# Antibody Fv substitutions against a DUF1993 protein

The target is a DUF1993 domain-containing protein from Erythrobacteraceae.

Target sequence: MSYSTAAIATFNNVLGTLDHLAAKAEAAGLPDNLLADAKLADDMFPLETQFRIAINQAYMGLGRVWGMDIPLDEAAYATFAEVRERLAAARDRITEAEEREAAPSDAEIDMTLPNGMRFVMQAHEYLRDWTMPNVYFHASTAYGLLRREGLALGKVDFMGFLLRYAKPPAA

Starting Fv, numbered sequentially along each chain: VH: QVQLVETGGGLVQPGGSLRLSCEASEISLRHYPLTWVRQAPGKGLEWVSLIDDRGDEYLSDSLKGRFTVSRDNSKNTMNLEMNSLRAGDTAVYYCARGGTEHIYYMAVWGQGTTVTVSS VL: AIQLTQSPSSLSASVGDRVTITCQATHDISYFLNWYQQKPGKAPKLLIYDATTLHTGVPSRFSGSGFGTTFTFTISSLQPEDIATYFCHQALALPLIFGPGTKVEIK

The two are predicted to dock like this:
């Protein structure tokens, strides 16, 4: 399995998880203003930004490794329905990436952060060590915020993509 | 408001074939698990098939080799090809779409199409 | 394969009564148990998914509980429009088996 095929599967898994969390929030009638107001701490991003950074990390990975020029989502998400629409759009771009050739695994990624820190990585290292930890960090934070706000969530809600592998327990 | 519509049901002789189609309007089938469920007259619900968010196809063990399920996201449709039909396949066939991408609850249902297998 | 049973197979109750239906699974299915309503001559309708989560637009008199192998579906105050057959459904593992159904009638 190529590094790029594994990354695509991981993007689909996490974005599908985020869609499921947003769908449960919407079905439970959680008010949309939680998207702007819910934070783990005063210096952490609100719930909508947790969703939006996870999406934008996928877009940056698609840009750097698959050569796709995707504008980042810079506007706050106002409703859970909008969050779901943006997740569906991201899933569509992941599907588009499957039709494209990924960069060689050892292609150079030269990343400079807004604070001036600079990292030079191979493409497979960029996805494994930068993109995926960020995506999971923000997805897990979104999970935690929603659970704290009273949404009935367990670990399996975070890992629903495992159900395709599920078998009846042994007799 | 009708969001899923099944077509292609009808009367067919044993050994015959039918193709059922499920077309969505005002909702998208993309990235959702899609399911066929059937109900024989006076009986309960029986799972027929699933196509998941990745496009992997699963059929009930008793129907493998006779039925084939497919999806066409560009047409917003799901199809069921039924071959070598038997009297026991007589049922109302429902299509359904999930509410999320990975978990298999059936959030949206069509109204069903009737298949009758009779000589 | 995972099998489901439902009890009772049918019941008759008065408007305003509390109605309880039990679903038993042969295997631990965590909370991957759904409840559907089917009115005579109509398609099934999702009421509850993941054991306890009420689907959008479903009246609050419907509720579900349970985890593992035993699940309960409750109508807190039976209404005339609740005449239907109710099915549990396991969604942990393929094949996605339905329970045999419980028919609910008004006395």
């Amino acid at each position: 399995m190529s590094y790029s095929t594994a990354a695509i599967a991981t993007f689909n898994n996490v974005l599908g998880t985020l869609d499921h969390l947003a769908a449960k929030a919407e079905a439970a009638g959680l008010p949309d203003n939680l998207l702007a107001d819910a934070k783990l701490a005063d210096d952490m991003f609100p719930l909508e930004t947790q969703f939006r950074i996870a999406i934008n990390q996928a877009y940056m990975g698609l840009g750097r490794v698959w050569g796709m020029d995707i504008p980042l989502d810079e506007a706050a998400y106002a409703t859970f329905a909008e969050v779901r629409e943006r997740l569906a759009a991201a899933r569509d771009r992941i599907t588009e990436a499957e039709e494209r050739e990924a960069a060689p695994s050892d292609a150079e990624i030269d990343m400079t952060l807004p604070n001036g820190m600079r990292f030079v990585m191979q493409a497979h290292e960029y996805l494994r060590d930068w993109t995926m930890p960020n995506v999971y960090f923000h997805a897990s934070t979104a999970y935690g915020l929603l659970r704290r706000e009273g949404l009935a969530l367990g670990k399996v809600d975070f890992m629903g993509f495992l159900l395709r592998y599920a078998k009846p327990p042994a007799a | 408001q009708v969001q899923l519509v099944e077509t292609g049901g009808g009367l067919v002789q044993p050994g015959g074939s039918l193709r059922l189609s499920c077309e969505a309007s005002e909702i998208s089938l993309r990235h959702y698990p899609l399911t066929w469920v059937r109900q024989a007259p006076g009986k309960g619900l029986e799972w027929v098939s699933l196509i998941d968010d990745r496009g992997d196809e699963y059929l009930s063990d008793s129907l493998k080799g006779r039925f084939t399920v497919s999806r066409d996201n560009s047409k917003n449709t799901m199809n069921l090809e039924m071959n070598s039909l038997r009297a026991g396949d007589t049922a109302v066939y429902y299509c359904a779409r999930g509410g999320t991408e990975h978990i298999y609850y059936m959030a949206v249902w069509g109204q069903g199409t009737t298949v009758t297998v009779s000589s | 394969a995972i099998q489901l049973t439902q009890s009772p197979s049918s019941l008759s109750a008065s408007v305003g009564d509390r109605v309880t239906i039990t679903c038993q699974a042969t295997h631990d299915i965590s909370y991957f148990l759904n409840w559907y309503q089917q009115k005579p001559g109509k398609a099934p309708k999702l009421l509850i998914y993941d054991a306890t989560t009420l689907h959008t637009g479903v009246p609050s008199r419907f509720s579900g509980s349970g985890f593992g192998t035993t699940f309960t579906f409750t109508i807190s105050s039976l209404q005339p429009e609740d005449i239907a057959t109710y099915f549990c459904h396991q969604a942990l593992a393929l094949p996605l088996i339905f329970g045999p159904g419980t028919k609910v009638e008004i006395k």

All structures and outcomes here are computed predictions, untested by experiment.

## Around target V156 and L163

The first design makes light F32V, in CDR-L1, where the phenylalanine rests against target V156 and L163. This substitution is predicted to strengthen binding, and it is carried forward. Valine keeps only the V156 contact, and light H27 leaves target P168. Meanwhile, heavy Y104 settles against target R164 and hydrogen-bonds to its backbone, and heavy H31 gains a hydrogen bond to target R91. The smaller side chain may let the heavy chain seat better.

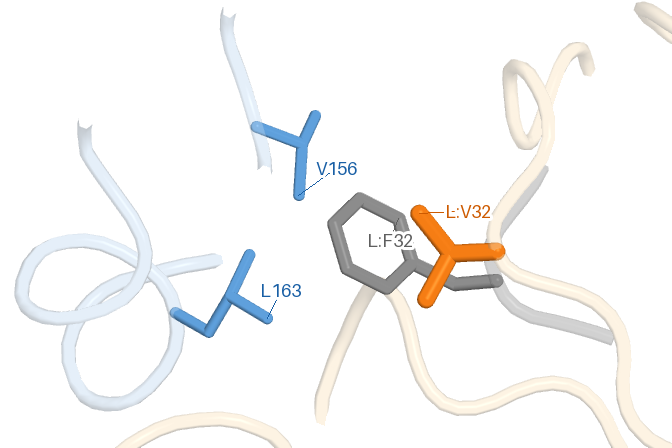
Light F32V beside target V156 and L163, with the old side chain gray, the new one orange and target residues blue. These views use one predicted model apiece and draw its polar contacts as dashes; a bond that most other predictions lack is treated as absent in the text.

Heavy I103F changes a CDR-H3 isoleucine that touches only target H20. Relative to the best design so far, it makes the modelled interaction stronger, so it is kept too. The ring retains H20 and reaches target V156, D157, G160 and L163. It probably covers the open surface that a glycine leaves on a helix, outweighing the packing lost at light V32 and heavy Y104.

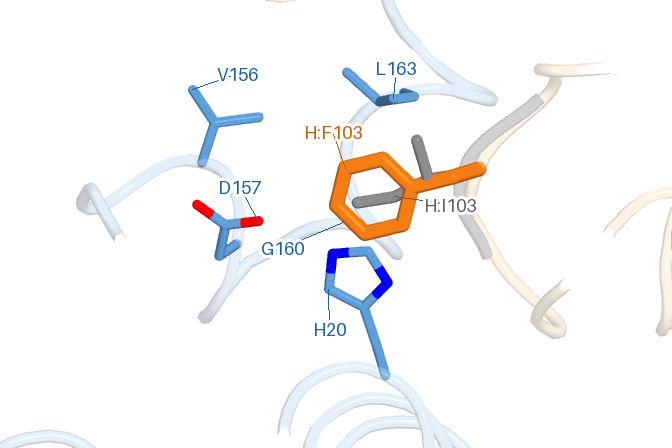
Heavy I103F with target H20, V156, D157, G160 and L163.

## Tyrosines flanking CDR-H3

Heavy Y32F removes the hydroxyl from a CDR-H1 tyrosine that only grazes target R84. It badly hurts predicted binding, and the Fv can no longer be placed reliably. So faint a contact hardly explains this, though the tyrosine does hydrogen-bond to R84 in the starting design, which suggests a role for the hydroxyl.

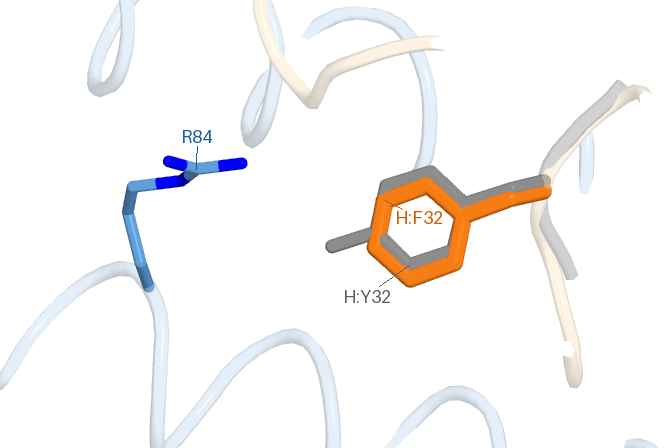
Heavy Y32F, laid onto the earlier design's pose, near target R84.

Light Y31N replaces a CDR-L1 tyrosine that lies against target G154 and D157, hydrogen-bonding to both backbones and to the aspartate side chain. The prediction is little change in binding, so tyrosine stays. Asparagine merely brushes target K24, V156 and D157, and heavy T100 loses its hydrogen bond to target H20. The contacts don't explain why these losses cost so little.

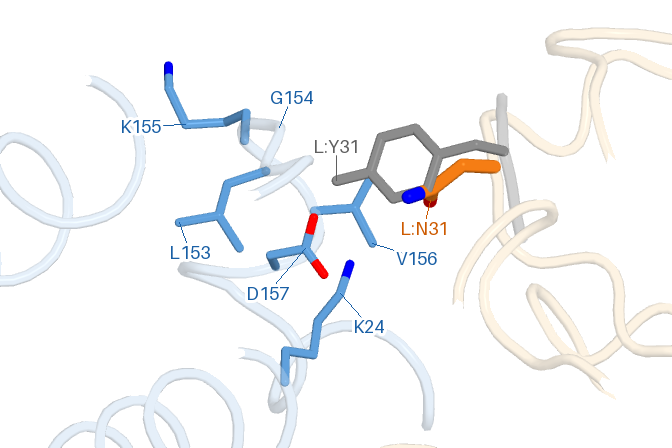
Light Y31N with target K24, G154, V156 and D157.

Heavy Y58T shortens a CDR-H2 residue that just reaches target R164. For this design, we'd expect binding on par with the best design so far, and it is not adopted. Threonine makes no consistent target contact, but there is probably little to lose here.

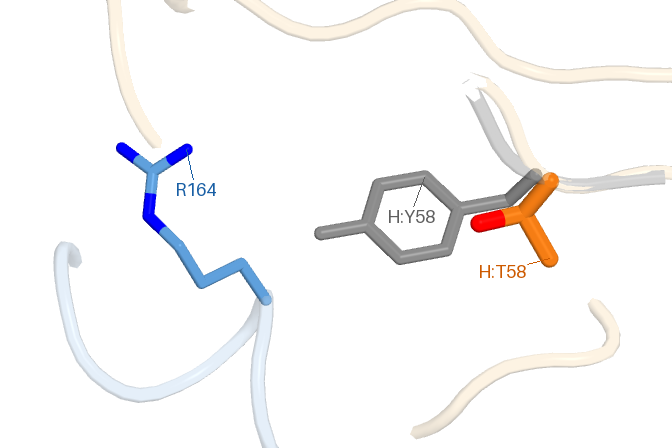
Heavy Y58T near target R164.

## CDR-H3 at target G160

Heavy H102D puts a negative charge where histidine nestles among target N13, G16, G160 and F161. It is predicted to leave binding about unchanged, and histidine is retained. Aspartate holds G160 and F161, hydrogen-bonds to the F161 backbone and forms a salt bridge with target R164. However, heavy D53 loses its own bridge to that arginine, heavy R54 its hydrogen bond to target Y165, and heavy E101 its packing against target R91. The gains and losses appear to cancel.

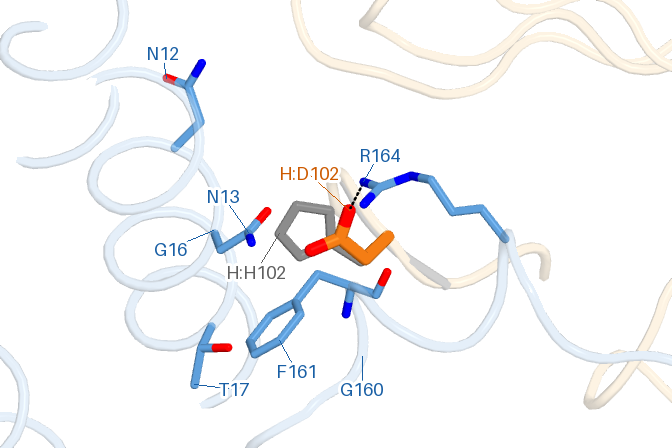
Heavy H102D among target N13, G16, G160, F161 and R164.

Heavy F103Y adds a hydroxyl to the ring that spans target H20, V156, D157, G160 and L163. Compared with the best design so far, the computed interaction is far weaker, with no dependable bound arrangement. The site likely lacks either room or a hydrogen-bond partner for the hydroxyl, which is costly to bury unpaired.

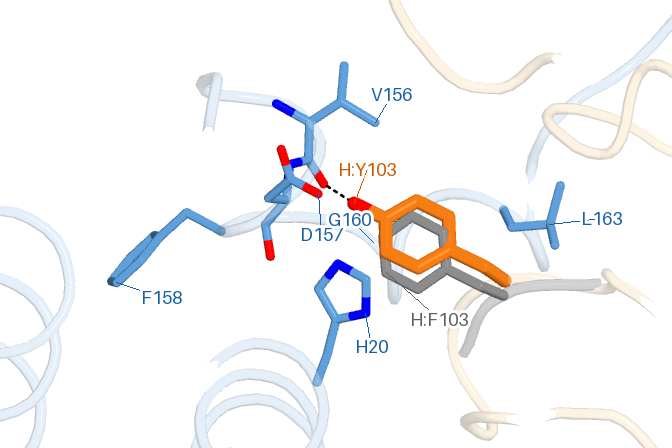
Heavy F103Y with target H20, V156, D157, G160 and L163.

Heavy H102Q again replaces the histidine touching target N13, G16, G160 and F161. It makes little difference to predicted binding and is set aside. Glutamine still fits against G16, G160 and F161, and hydrogen-bonds to the N13 and F161 backbones. Similar length and polarity probably make it a fair stand-in.

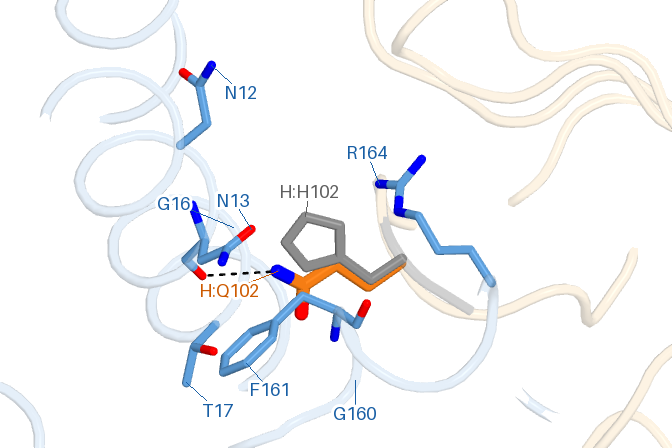
Heavy H102Q among target N13, G16, G160 and F161.

## The target's C-terminal tail

Light H27K changes a CDR-L1 histidine that leans on target P169. Here the prediction is sharply reduced binding, without a trustworthy model of the complex. A flat ring may suit proline better than a flexible, charged chain does, though one contact scarcely accounts for so large a drop.

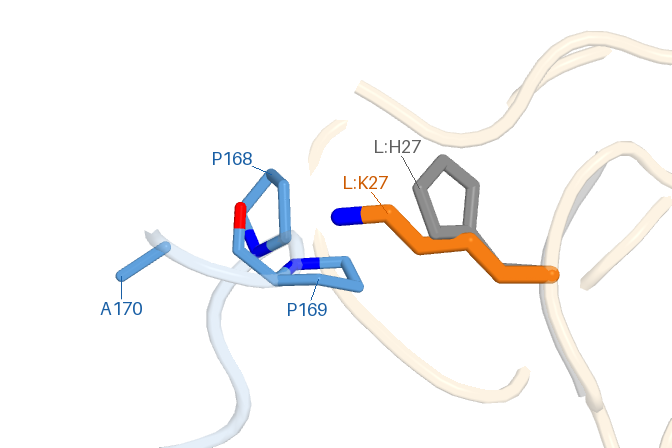
Light H27K, laid onto the earlier design's pose, near target P168, P169 and A170.

## Heavy-chain loops against the helices

Heavy F103V puts a small branched side chain in place of the ring linking target H20 to the patch from V156 to L163. We'd expect this design to bind much more weakly than the best design so far. Valine touches only H20, as isoleucine does, so reach seems to matter beyond hydrophobicity alone. Contacts gained elsewhere, including heavy Y32 with target R84 and light V32 with target V156, do not compensate.

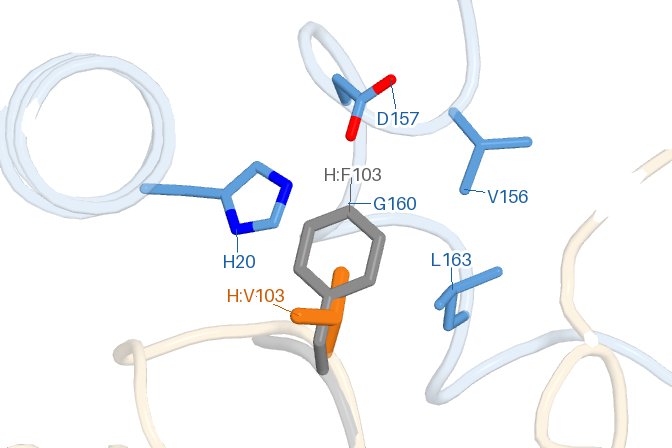
Heavy F103V with target H20, V156, D157, G160 and L163.

Heavy H102V brings valine to the histidine's spot between target N13, G16, G160 and F161. It is predicted to weaken binding greatly, leaving the Fv's placement uncertain. Unlike histidine, aspartate and glutamine, valine branches next to the backbone and has no polar group. Either feature could be a problem so close to the target's main chain.

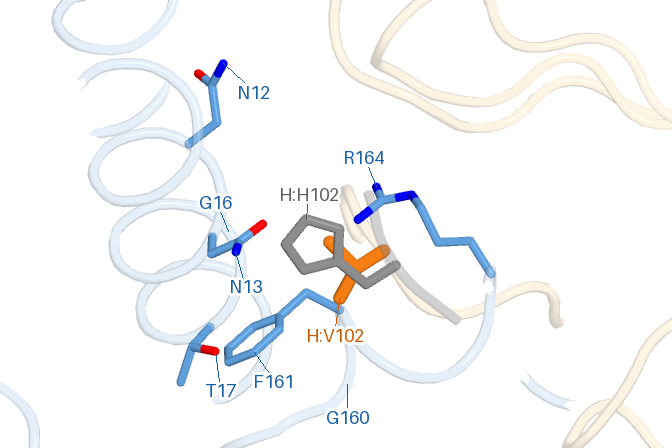
Heavy H102V among target N13, G16, G160 and F161.

Heavy E101Q neutralizes a CDR-H3 glutamate that sits against target G16 and R91 and forms a salt bridge with the arginine. Relative to the best design so far, it makes the modelled interaction weaker. Glutamine keeps G16 but offers R91 only a hydrogen bond, and heavy D53 also loses its bridge to R91. The likely problem is giving up charge pairing with little in return.

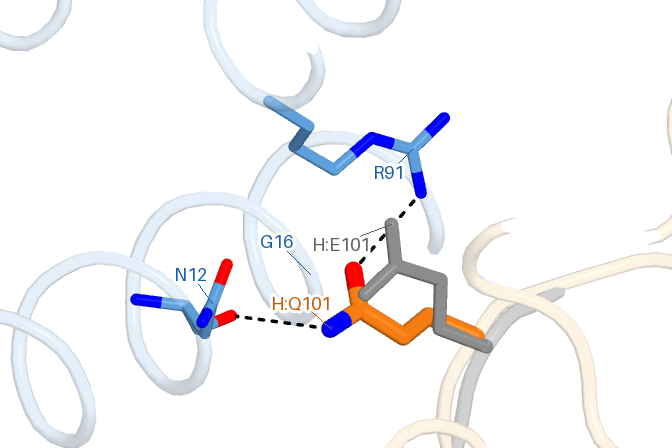
Heavy E101Q with target N12, G16 and R91.

Heavy R54G removes a CDR-H2 side chain that hydrogen-bonds to target N13 and Y165 and lies along target R164 despite their like charges. It hurts predicted binding severely, and no convincing complex emerges. Lost contacts and a floppier loop probably outweigh any relief from repulsion.

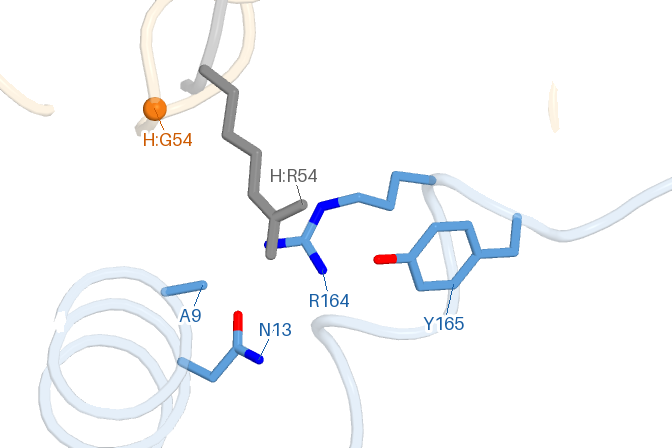
Heavy R54G with target N13, R164 and Y165.

Heavy E101P swaps the glutamate on target G16 and R91 for proline. The prediction is greatly enhanced binding, and the substitution is carried forward. Proline gives up R91 and presses against target G16 and D19. Unlike glutamine, it restricts the backbone, so it may hold CDR-H3 in its bound shape. That rigidity and a compact, uncharged ring beside D19 could more than repay the lost salt bridge.

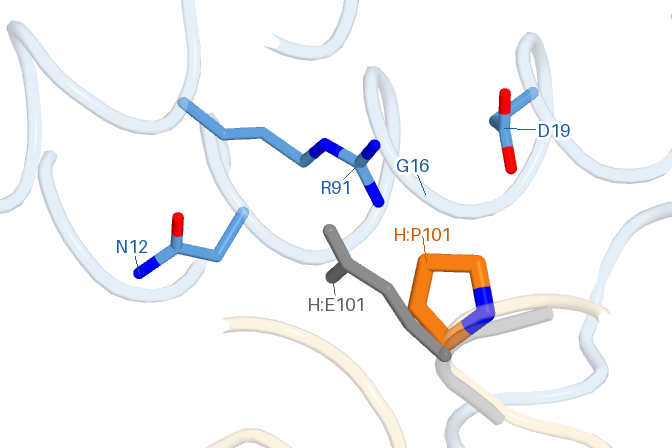
Heavy E101P with target G16, D19 and R91.

Heavy Y58Q revisits the tyrosine at the fringe of target R164. We'd expect binding to match the best design so far, which stays as it is. Glutamine finds no lasting partner on the target, while heavy H31 gains a backbone hydrogen bond to target R91. As with threonine, the position appears to contribute little.

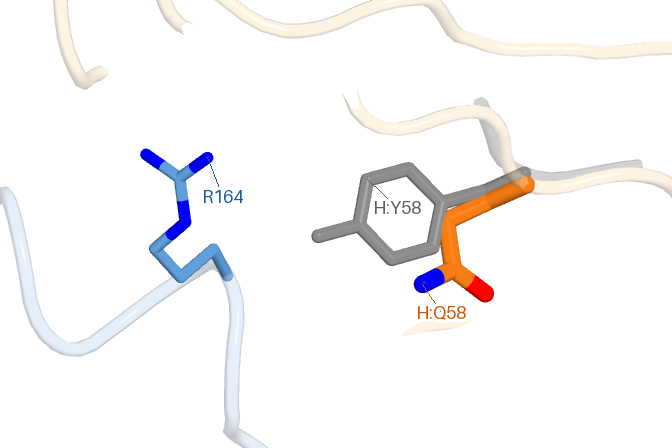
Heavy Y58Q near target R164.

## The whole interface

The best design overall combines light F32V, heavy I103F and heavy E101P. It is predicted to bind far better than the start, with a confidently modelled interface.

Final sequence: VH: QVQLVETGGGLVQPGGSLRLSCEASEISLRHYPLTWVRQAPGKGLEWVSLIDDRGDEYLSDSLKGRFTVSRDNSKNTMNLEMNSLRAGDTAVYYCARGGTPHFYYMAVWGQGTTVTVSS VL: AIQLTQSPSSLSASVGDRVTITCQATHDISYVLNWYQQKPGKAPKLLIYDATTLHTGVPSRFSGSGFGTTFTFTISSLQPEDIATYFCHQALALPLIFGPGTKVEIK

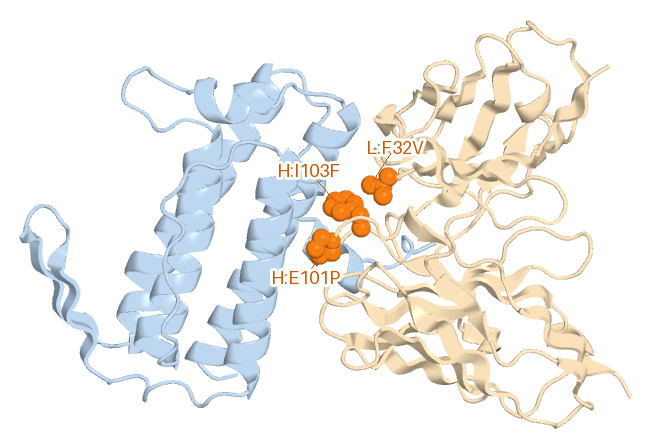
The final complex, with the target pale blue, the binder pale orange and side chains that differ from the start as orange spheres.

The predictions favor a CDR-H3 fitted closely around target G16, H20 and G160. That means proline at heavy 101, a polar residue such as histidine, glutamine or aspartate at heavy 102, and phenylalanine at heavy 103. Around this core, they favor the smaller valine at light 32 and keeping heavy Y32, heavy R54 and light H27. Heavy 58 and light 31 tolerate the smaller polar residues tried.

They argue against valine at heavy 102 or 103, a hydroxyl on the heavy 103 ring, and glutamine at heavy 101, which drops a salt bridge without supplying proline's rigidity.